# Editing a nanobody against a Methanobrevibacter Ig-like domain

The target is an Ig-like domain-containing protein from Methanobrevibacter.

Target sequence, possibly one domain of the protein: KLNINLEPGEYILTATDPLTGLQMSYNITVLPVLFADNLEMKYKDGSTFNTLVLNGEGKPLANAKVTFNVNGVFYTKYSNSSGIAKLNINLMAGEYIITSEYDGMRISNTITIKD

Starting nanobody, numbered sequentially rather than by an antibody scheme: EVQLVESGGGLVQPGGSLRLSCAASGFTFSGPYRIHWVRRAPGKGEELVARIPTFAGNTYYADSVKGRFTISADISKNTAYLQMNSLRVEDTAVYYCARSRIGSGYYSGSDYYDHWGQGTLVTVSS

Folding the sequences together gives this model.
């Protein structure tokens, strides 16, 4: 059993049969699992920051534990049946970096809040 | 095959409201995509009006429409919407919905619009 902790991307895996010396090559695609856009909002407009979580086959992953880090504060949310973890944004006007984390993987985005 | 079909355009007086719809097929909104509303007025190039991930949230609006227009996405209906309030004559344009892919922190996303709808005309006049 092989644990693969590769960055998303395209890879070629070559396997060699130790008895025969035959080699087989396989293409491996490691899909990204977290997706989010930057958010631009007005102060107290009710906006949410949404992060999509996919499994390794590109399908929505429900009940994934997503940790958001914004302004030094951590929030834990679980993805719904559509793979979406949501965080309501109630910060003062300004610019912030938000980091979404799932299973050791992280993405960062900006939140811009205007008066 | 990916298709985007706009509807909801029409003639409206200044100050009025319209709601545009962009019904999508050939892909699911539970994926890493954005819907953009882009408009073209006579003699002008394309203007990005608003953008939303197909899974909602994380919106962006052009300064010219902030506070007047609201973009939304409904995964269950595979449809995005643009609610246009307080319409002005300068909002007159053909409005298109377009799709792009969202990148992750590990990949650059594509800002390139890979699919477009046919457009729907919005005319704002007295």

All structures and outcomes here are computed predictions, not measurements.

1. With p.Ser104Ala and p.Gly105Ser in place in CDR3, predicted binding is weaker than for the starting design, which remains our template. Ser104 lies against target Pro32 and Phe35, whereas alanine keeps only Phe35, and Ser105 merely grazes the surface. The neighbouring Tyr106 and Tyr107 also lose target Glu7 and Pro32, respectively, suggesting that the loop sits less well.

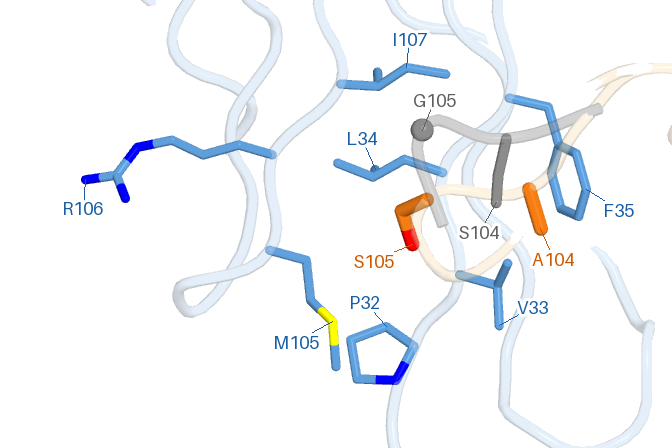
Edits p.Ser104Ala and p.Gly105Ser, with old side chains gray, new ones orange, and target residues, including Pro32 and Phe35, blue. Only one of the repeated predictions is pictured each time, with dashes for its possible hydrogen bonds; some don't hold up in repeat predictions, and the text doesn't count them.

2. When p.Phe55Ile is introduced in CDR2, the modelled complex is weaker, so the template stands. The phenyl ring rests on target Asn50, Leu52 and Ile84. Isoleucine keeps the two aliphatic partners and the backbone hydrogen bond to Asn50, but no longer packs against that residue, and binder Asn58 loses hydrogen bonds nearby. A shorter, branched side chain probably covers this patch less well.

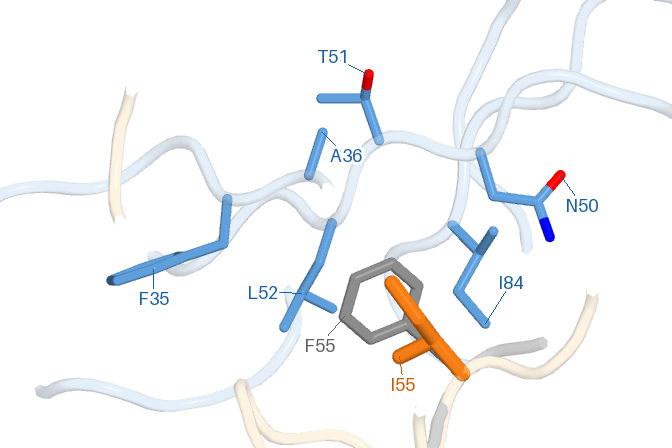
Edit p.Phe55Ile beside target Asn50, Leu52 and Ile84.

3. As a result of p.Pro32Tyr in CDR1 and p.Asn58Asp in CDR2, predicted affinity decreases sharply, and both are dropped. In the template, binder Pro32 touches target Phe35, while Asn58 hydrogen-bonds to the backbone of target Asp37 and Asn50. The variant cannot be placed reliably. A carboxylate beside Asp37 could be repelled, but the bulky tyrosine could equally be responsible.

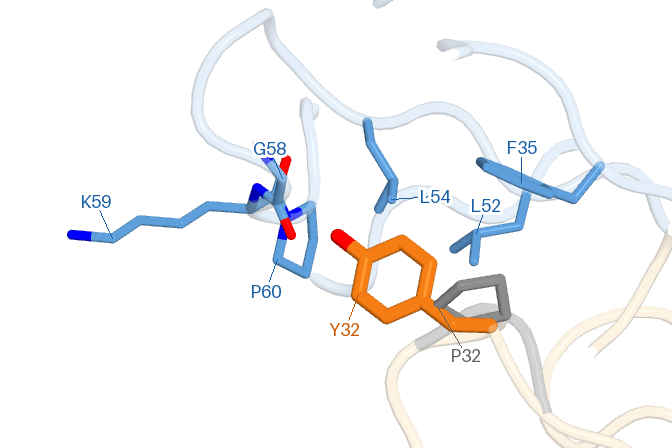
Edit p.Pro32Tyr, laid onto the template's pose, near target Phe35 and Leu52.

4. On this prediction, p.Phe55Ile with p.Ser104Arg would make binding weaker, leaving the template unchanged. Ile55 again gives up packing against target Asn50, Arg104 trades target Phe35 for Pro8, and the binder shifts. Since isoleucine is unfavorable alone, arginine's share is unclear.

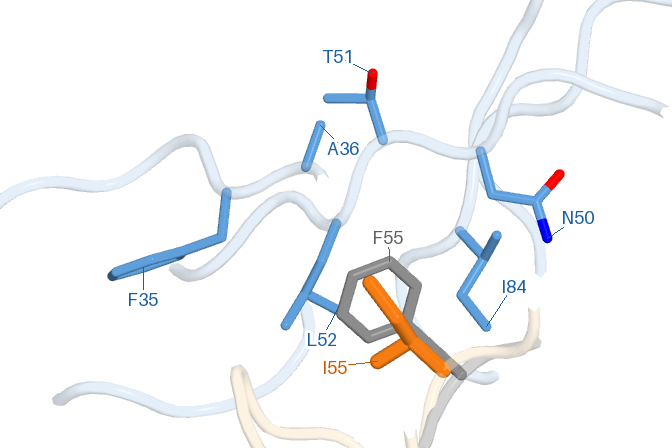
Edit p.Phe55Ile among target Phe35, Asn50, Leu52 and Ile84.

5. With p.Phe55Met in place, computed binding is weaker than for the template, so phenylalanine stays. Methionine retains target Leu52 but leaves Asn50 and Ile84 for Pro60 and Ser82. The pose moves, and binder residues 55 and 56 both lose their backbone hydrogen bonds to target Asn50. Hydrophobicity alone seems insufficient; the ring's shape probably helps seat CDR2.

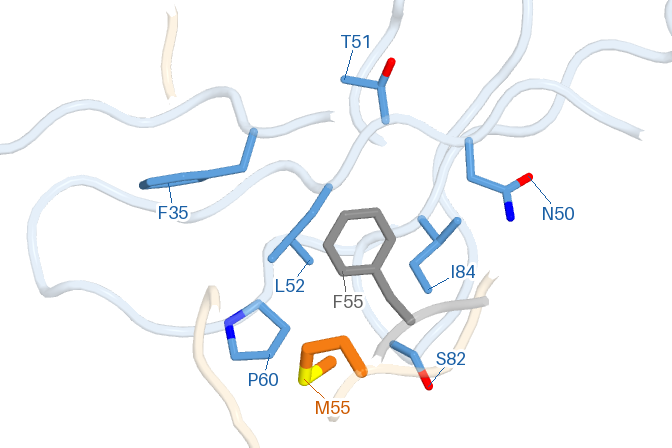
Edit p.Phe55Met near target Asn50, Leu52, Pro60 and Ser82.

6. When p.Pro32Ile and p.Tyr106Leu are introduced, the predicted complex is much weaker, and neither is kept. The edits remove the proline that meets target Phe35 and the CDR3 ring that meets target Glu7 and Pro8. Losing proline may loosen CDR1, but without a trustworthy pose the cause remains open.

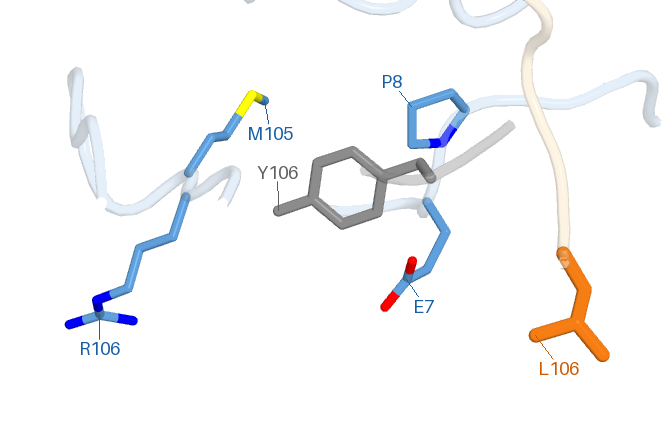
Edit p.Tyr106Leu, laid onto the template's pose, near target Glu7 and Pro8.

7. As a result of p.Asn58Gln in CDR2 and p.Ile102Leu in CDR3, predicted affinity increases, and this variant becomes the template. Glutamine preserves the hydrogen bonds to the backbone of target Asp37 and Asn50 and, being a methylene longer, also reaches Asn38 and Leu39. Leu102 adds target Ala36 to Phe35 and Asp37. These gains apparently outweigh packing lost by binder Arg34, Pro53 and Tyr60, though the trial cannot apportion credit between the edits.

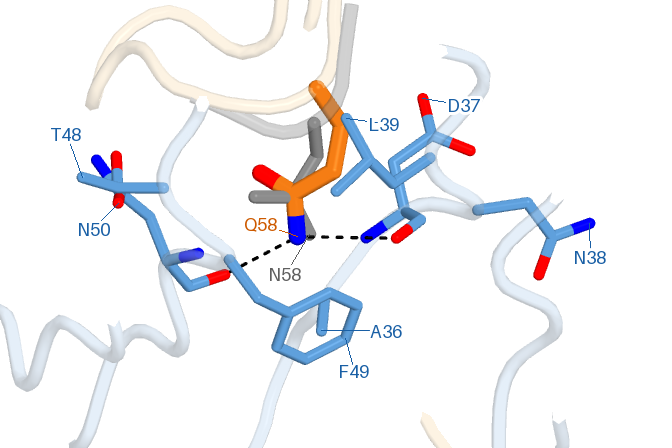
Edit p.Asn58Gln beside target Asp37, Asn38, Leu39 and Asn50.

8. On this prediction, p.Gly31Ala in CDR1 with p.Tyr106Asn in CDR3 would make binding stronger, and both enter the template. Their own contacts do not explain it: residue 31 still only brushes target Leu52, and Asn106 has no stable partner where tyrosine had target Glu7 and Pro8. The benefit may be indirect. Binder Ser30 and Pro32 now pack against target Pro60 and Leu52, respectively, and Ser104 hydrogen-bonds to the backbone of target Leu34, although Gln58 and Leu102 shed some packing.

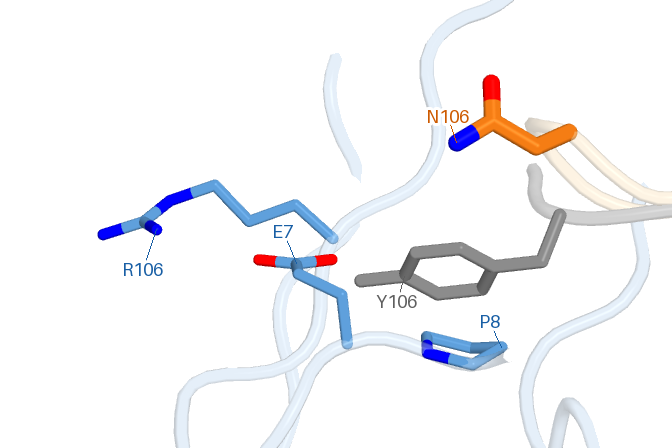
Edit p.Tyr106Asn near target Glu7, Pro8 and Arg106.

9. With p.Gln58Tyr and p.Gly103Tyr in place, modelled binding is far weaker than for the template, and both are discarded. Tyr58 lies along target Asp37 to Glu40 but makes neither of glutamine's hydrogen bonds. In CDR3, Tyr103 adds bulk while hardly meeting target Phe35. The missing bonds are a plausible cost, as is the loss of glycine's backbone freedom.

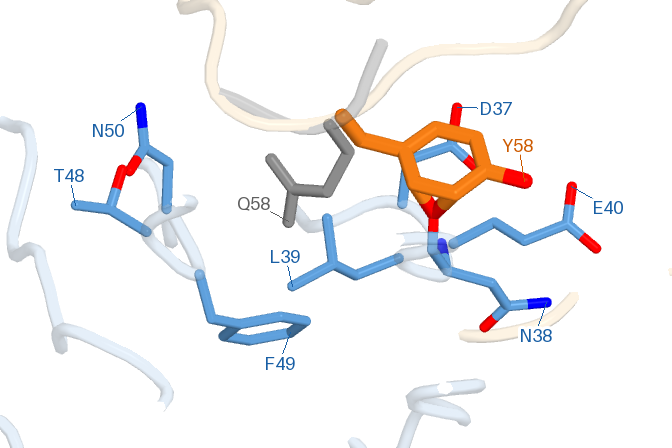
Edit p.Gln58Tyr beside target Asp37 to Glu40 and Asn50.

10. When p.Ser30Leu and p.Arg34His are introduced in CDR1, the computed complex is much weaker, and the template stands. There, Ser30 touches target Pro60 and hydrogen-bonds to the backbone of target Ser82, while Arg34 forms a salt bridge with target Asp37. No dependable pose emerges for the variant, but leucine lacks the hydroxyl and histidine is short and mostly neutral, so both polar interactions may suffer.

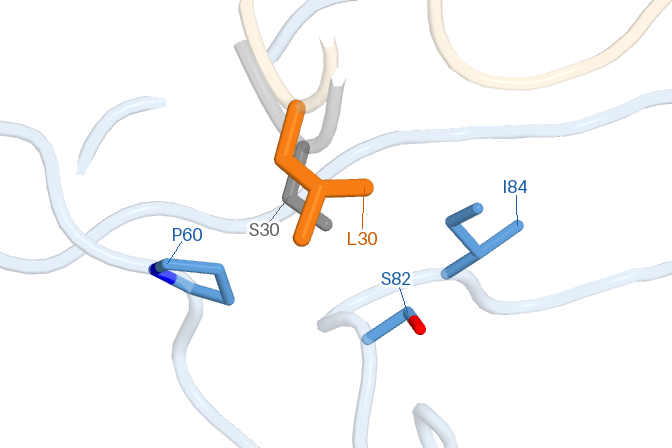
Edit p.Ser30Leu near target Pro60, Ser82 and Ile84.

11. As a result of p.Arg34Lys alone, predicted affinity decreases steeply, so arginine stays. Lysine keeps the positive charge that pairs with target Asp37, yet the binder's placement becomes uncertain. This suggests that the site needs arginine's reach or its planar, hydrogen-bonding guanidinium, which histidine also lacks.

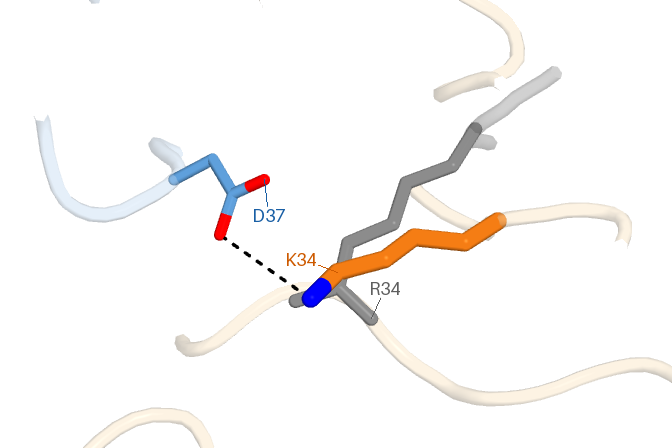
Edit p.Arg34Lys beside target Asp37.

12. On this prediction, p.Thr59Ala in CDR2 would make binding stronger, and it joins the template. Threonine and alanine both only skim target Glu40, so direct contact offers no explanation. Binder Phe55 gains target Thr51, perhaps because the smaller side chain at 59 lets the loop settle differently.

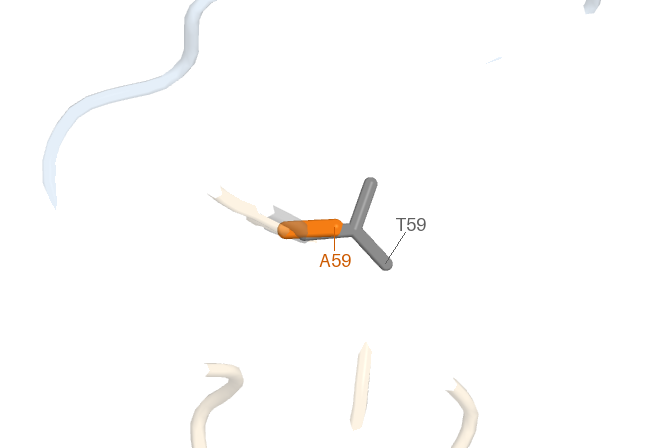
Edit p.Thr59Ala, with no target residue close enough to draw.

13. With the reversions p.Ala31Gly and p.Leu102Ile in place, expected binding is weaker than for the template, which keeps alanine and leucine. Residue 31 remains marginal to target Leu52, while Ile102 contacts target Phe35 instead of Ala36 and Asp37. Binder Arg34 and Pro53 regain packing against target Asp37, but Phe55 loses target Thr51. The result supports the template's pair without isolating either member.

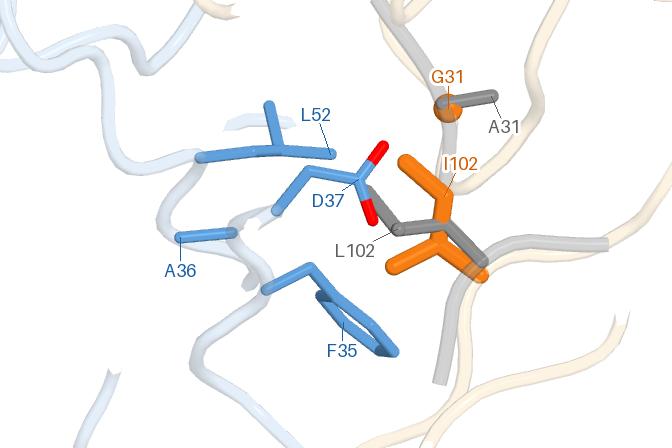
Edits p.Leu102Ile and p.Ala31Gly with target Phe35, Ala36, Asp37 and Leu52.

14. When p.Gln58Tyr and p.Ser104Ile are introduced, the predicted complex is far weaker, and neither is carried forward. Tyr58 keeps a hydrogen bond to the backbone of target Asn50 but loses the one to Asp37, along with packing against Phe49 and Asn50. Ile104 forfeits serine's close fit and its bond to target Leu34. Either edit could account for the drop.

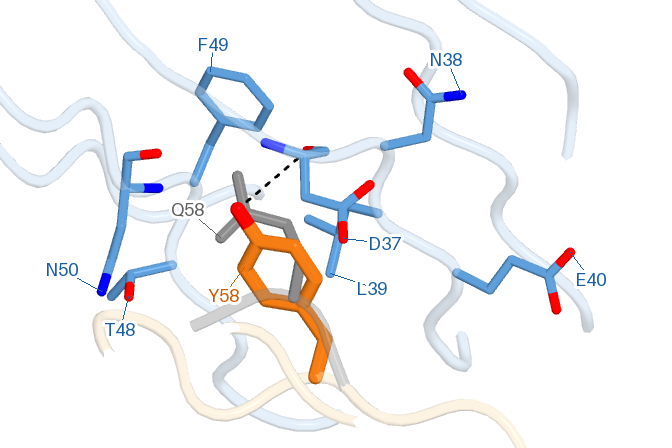
Edit p.Gln58Tyr among target Asp37, Leu39, Phe49 and Asn50.

15. As a result of p.Ser30Tyr and p.Ser104Thr, computed affinity decreases greatly, so both serines stay. Local contacts do not show why: Tyr30 keeps target Pro60 and adds Ser82, and Thr104 preserves serine's interactions. The losses lie elsewhere, with binder Phe55, Ile75 and Tyr107 leaving target Thr51, Ser82 and Pro8, respectively. Added bulk may disturb the wider fit.

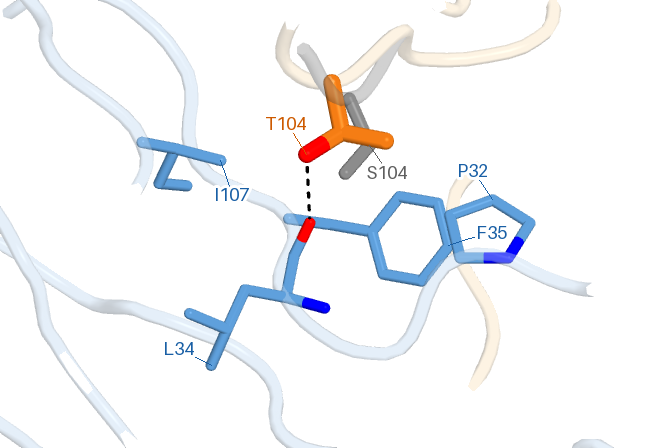
Edit p.Ser104Thr beside target Pro32, Leu34 and Phe35.

16. On this prediction, p.Gly57Thr with p.Gln58His in CDR2 would make binding much weaker, and the template is retained. Thr57, like glycine, scarcely contacts the target. His58 keeps target Leu39 but hydrogen-bonds to Ser47 instead of the Asp37 and Asn50 backbones, and binder Ala56 loses its bond to target Asn50. Histidine's geometry or strain from replacing glycine could be the cause.

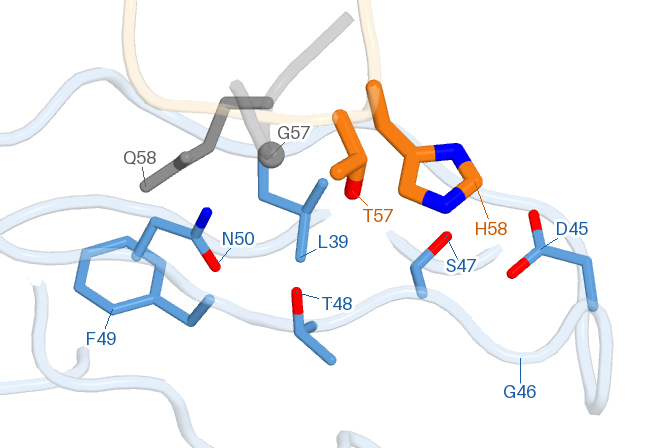
Edits p.Gln58His and p.Gly57Thr near target Leu39, Ser47, Thr48 and Asn50.

The best design is the template from trial 12, predicted to bind far better than the start, with a confidently modelled interface. It carries p.Gly31Ala, p.Asn58Gln, p.Thr59Ala, p.Ile102Leu and p.Tyr106Asn.

Final sequence: EVQLVESGGGLVQPGGSLRLSCAASGFTFSAPYRIHWVRRAPGKGEELVARIPTFAGQAYYADSVKGRFTISADISKNTAYLQMNSLRVEDTAVYYCARSRLGSGNYSGSDYYDHWGQGTLVTVSS

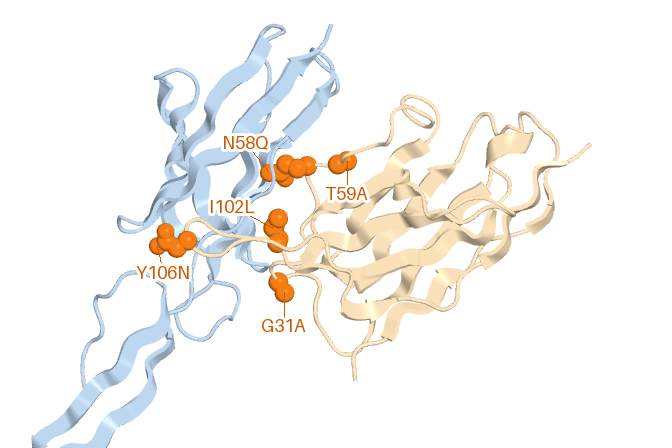
The whole final complex, with the target pale blue, the binder pale orange and side chains that differ from the start as orange spheres.

The predictions favor a binder with precise polar partners for target Asp37 and Asn50. That means arginine at binder position 34 for the salt bridge, glutamine at 58 to span both stretches of target backbone, and backbone hydrogen bonds from 55 and 56. Framework Lys66 adds a salt bridge to target Glu40, though no trial tests it.

Around this centre they favor close packing: Phe55 over target Asn50, Leu52 and Ile84, binder Pro32 against target Phe35 and Leu52, and Leu102 on target Ala36 and Asp37. A small Ser104 bonds to the target backbone, and the unedited Tyr107 covers target Pro8, Gly9 and Pro32. Alanine is preferred to threonine at binder position 59, and 106 need not be aromatic.

The clearest things to avoid in the binder are lysine at 34 and isoleucine or methionine at 55, each tested alone. Rings or an acid at 58, replacements for Pro32 or Ser104, and larger residues at 30 or at glycines 57, 103 and 105 also look unfavorable, but that evidence comes only from paired edits.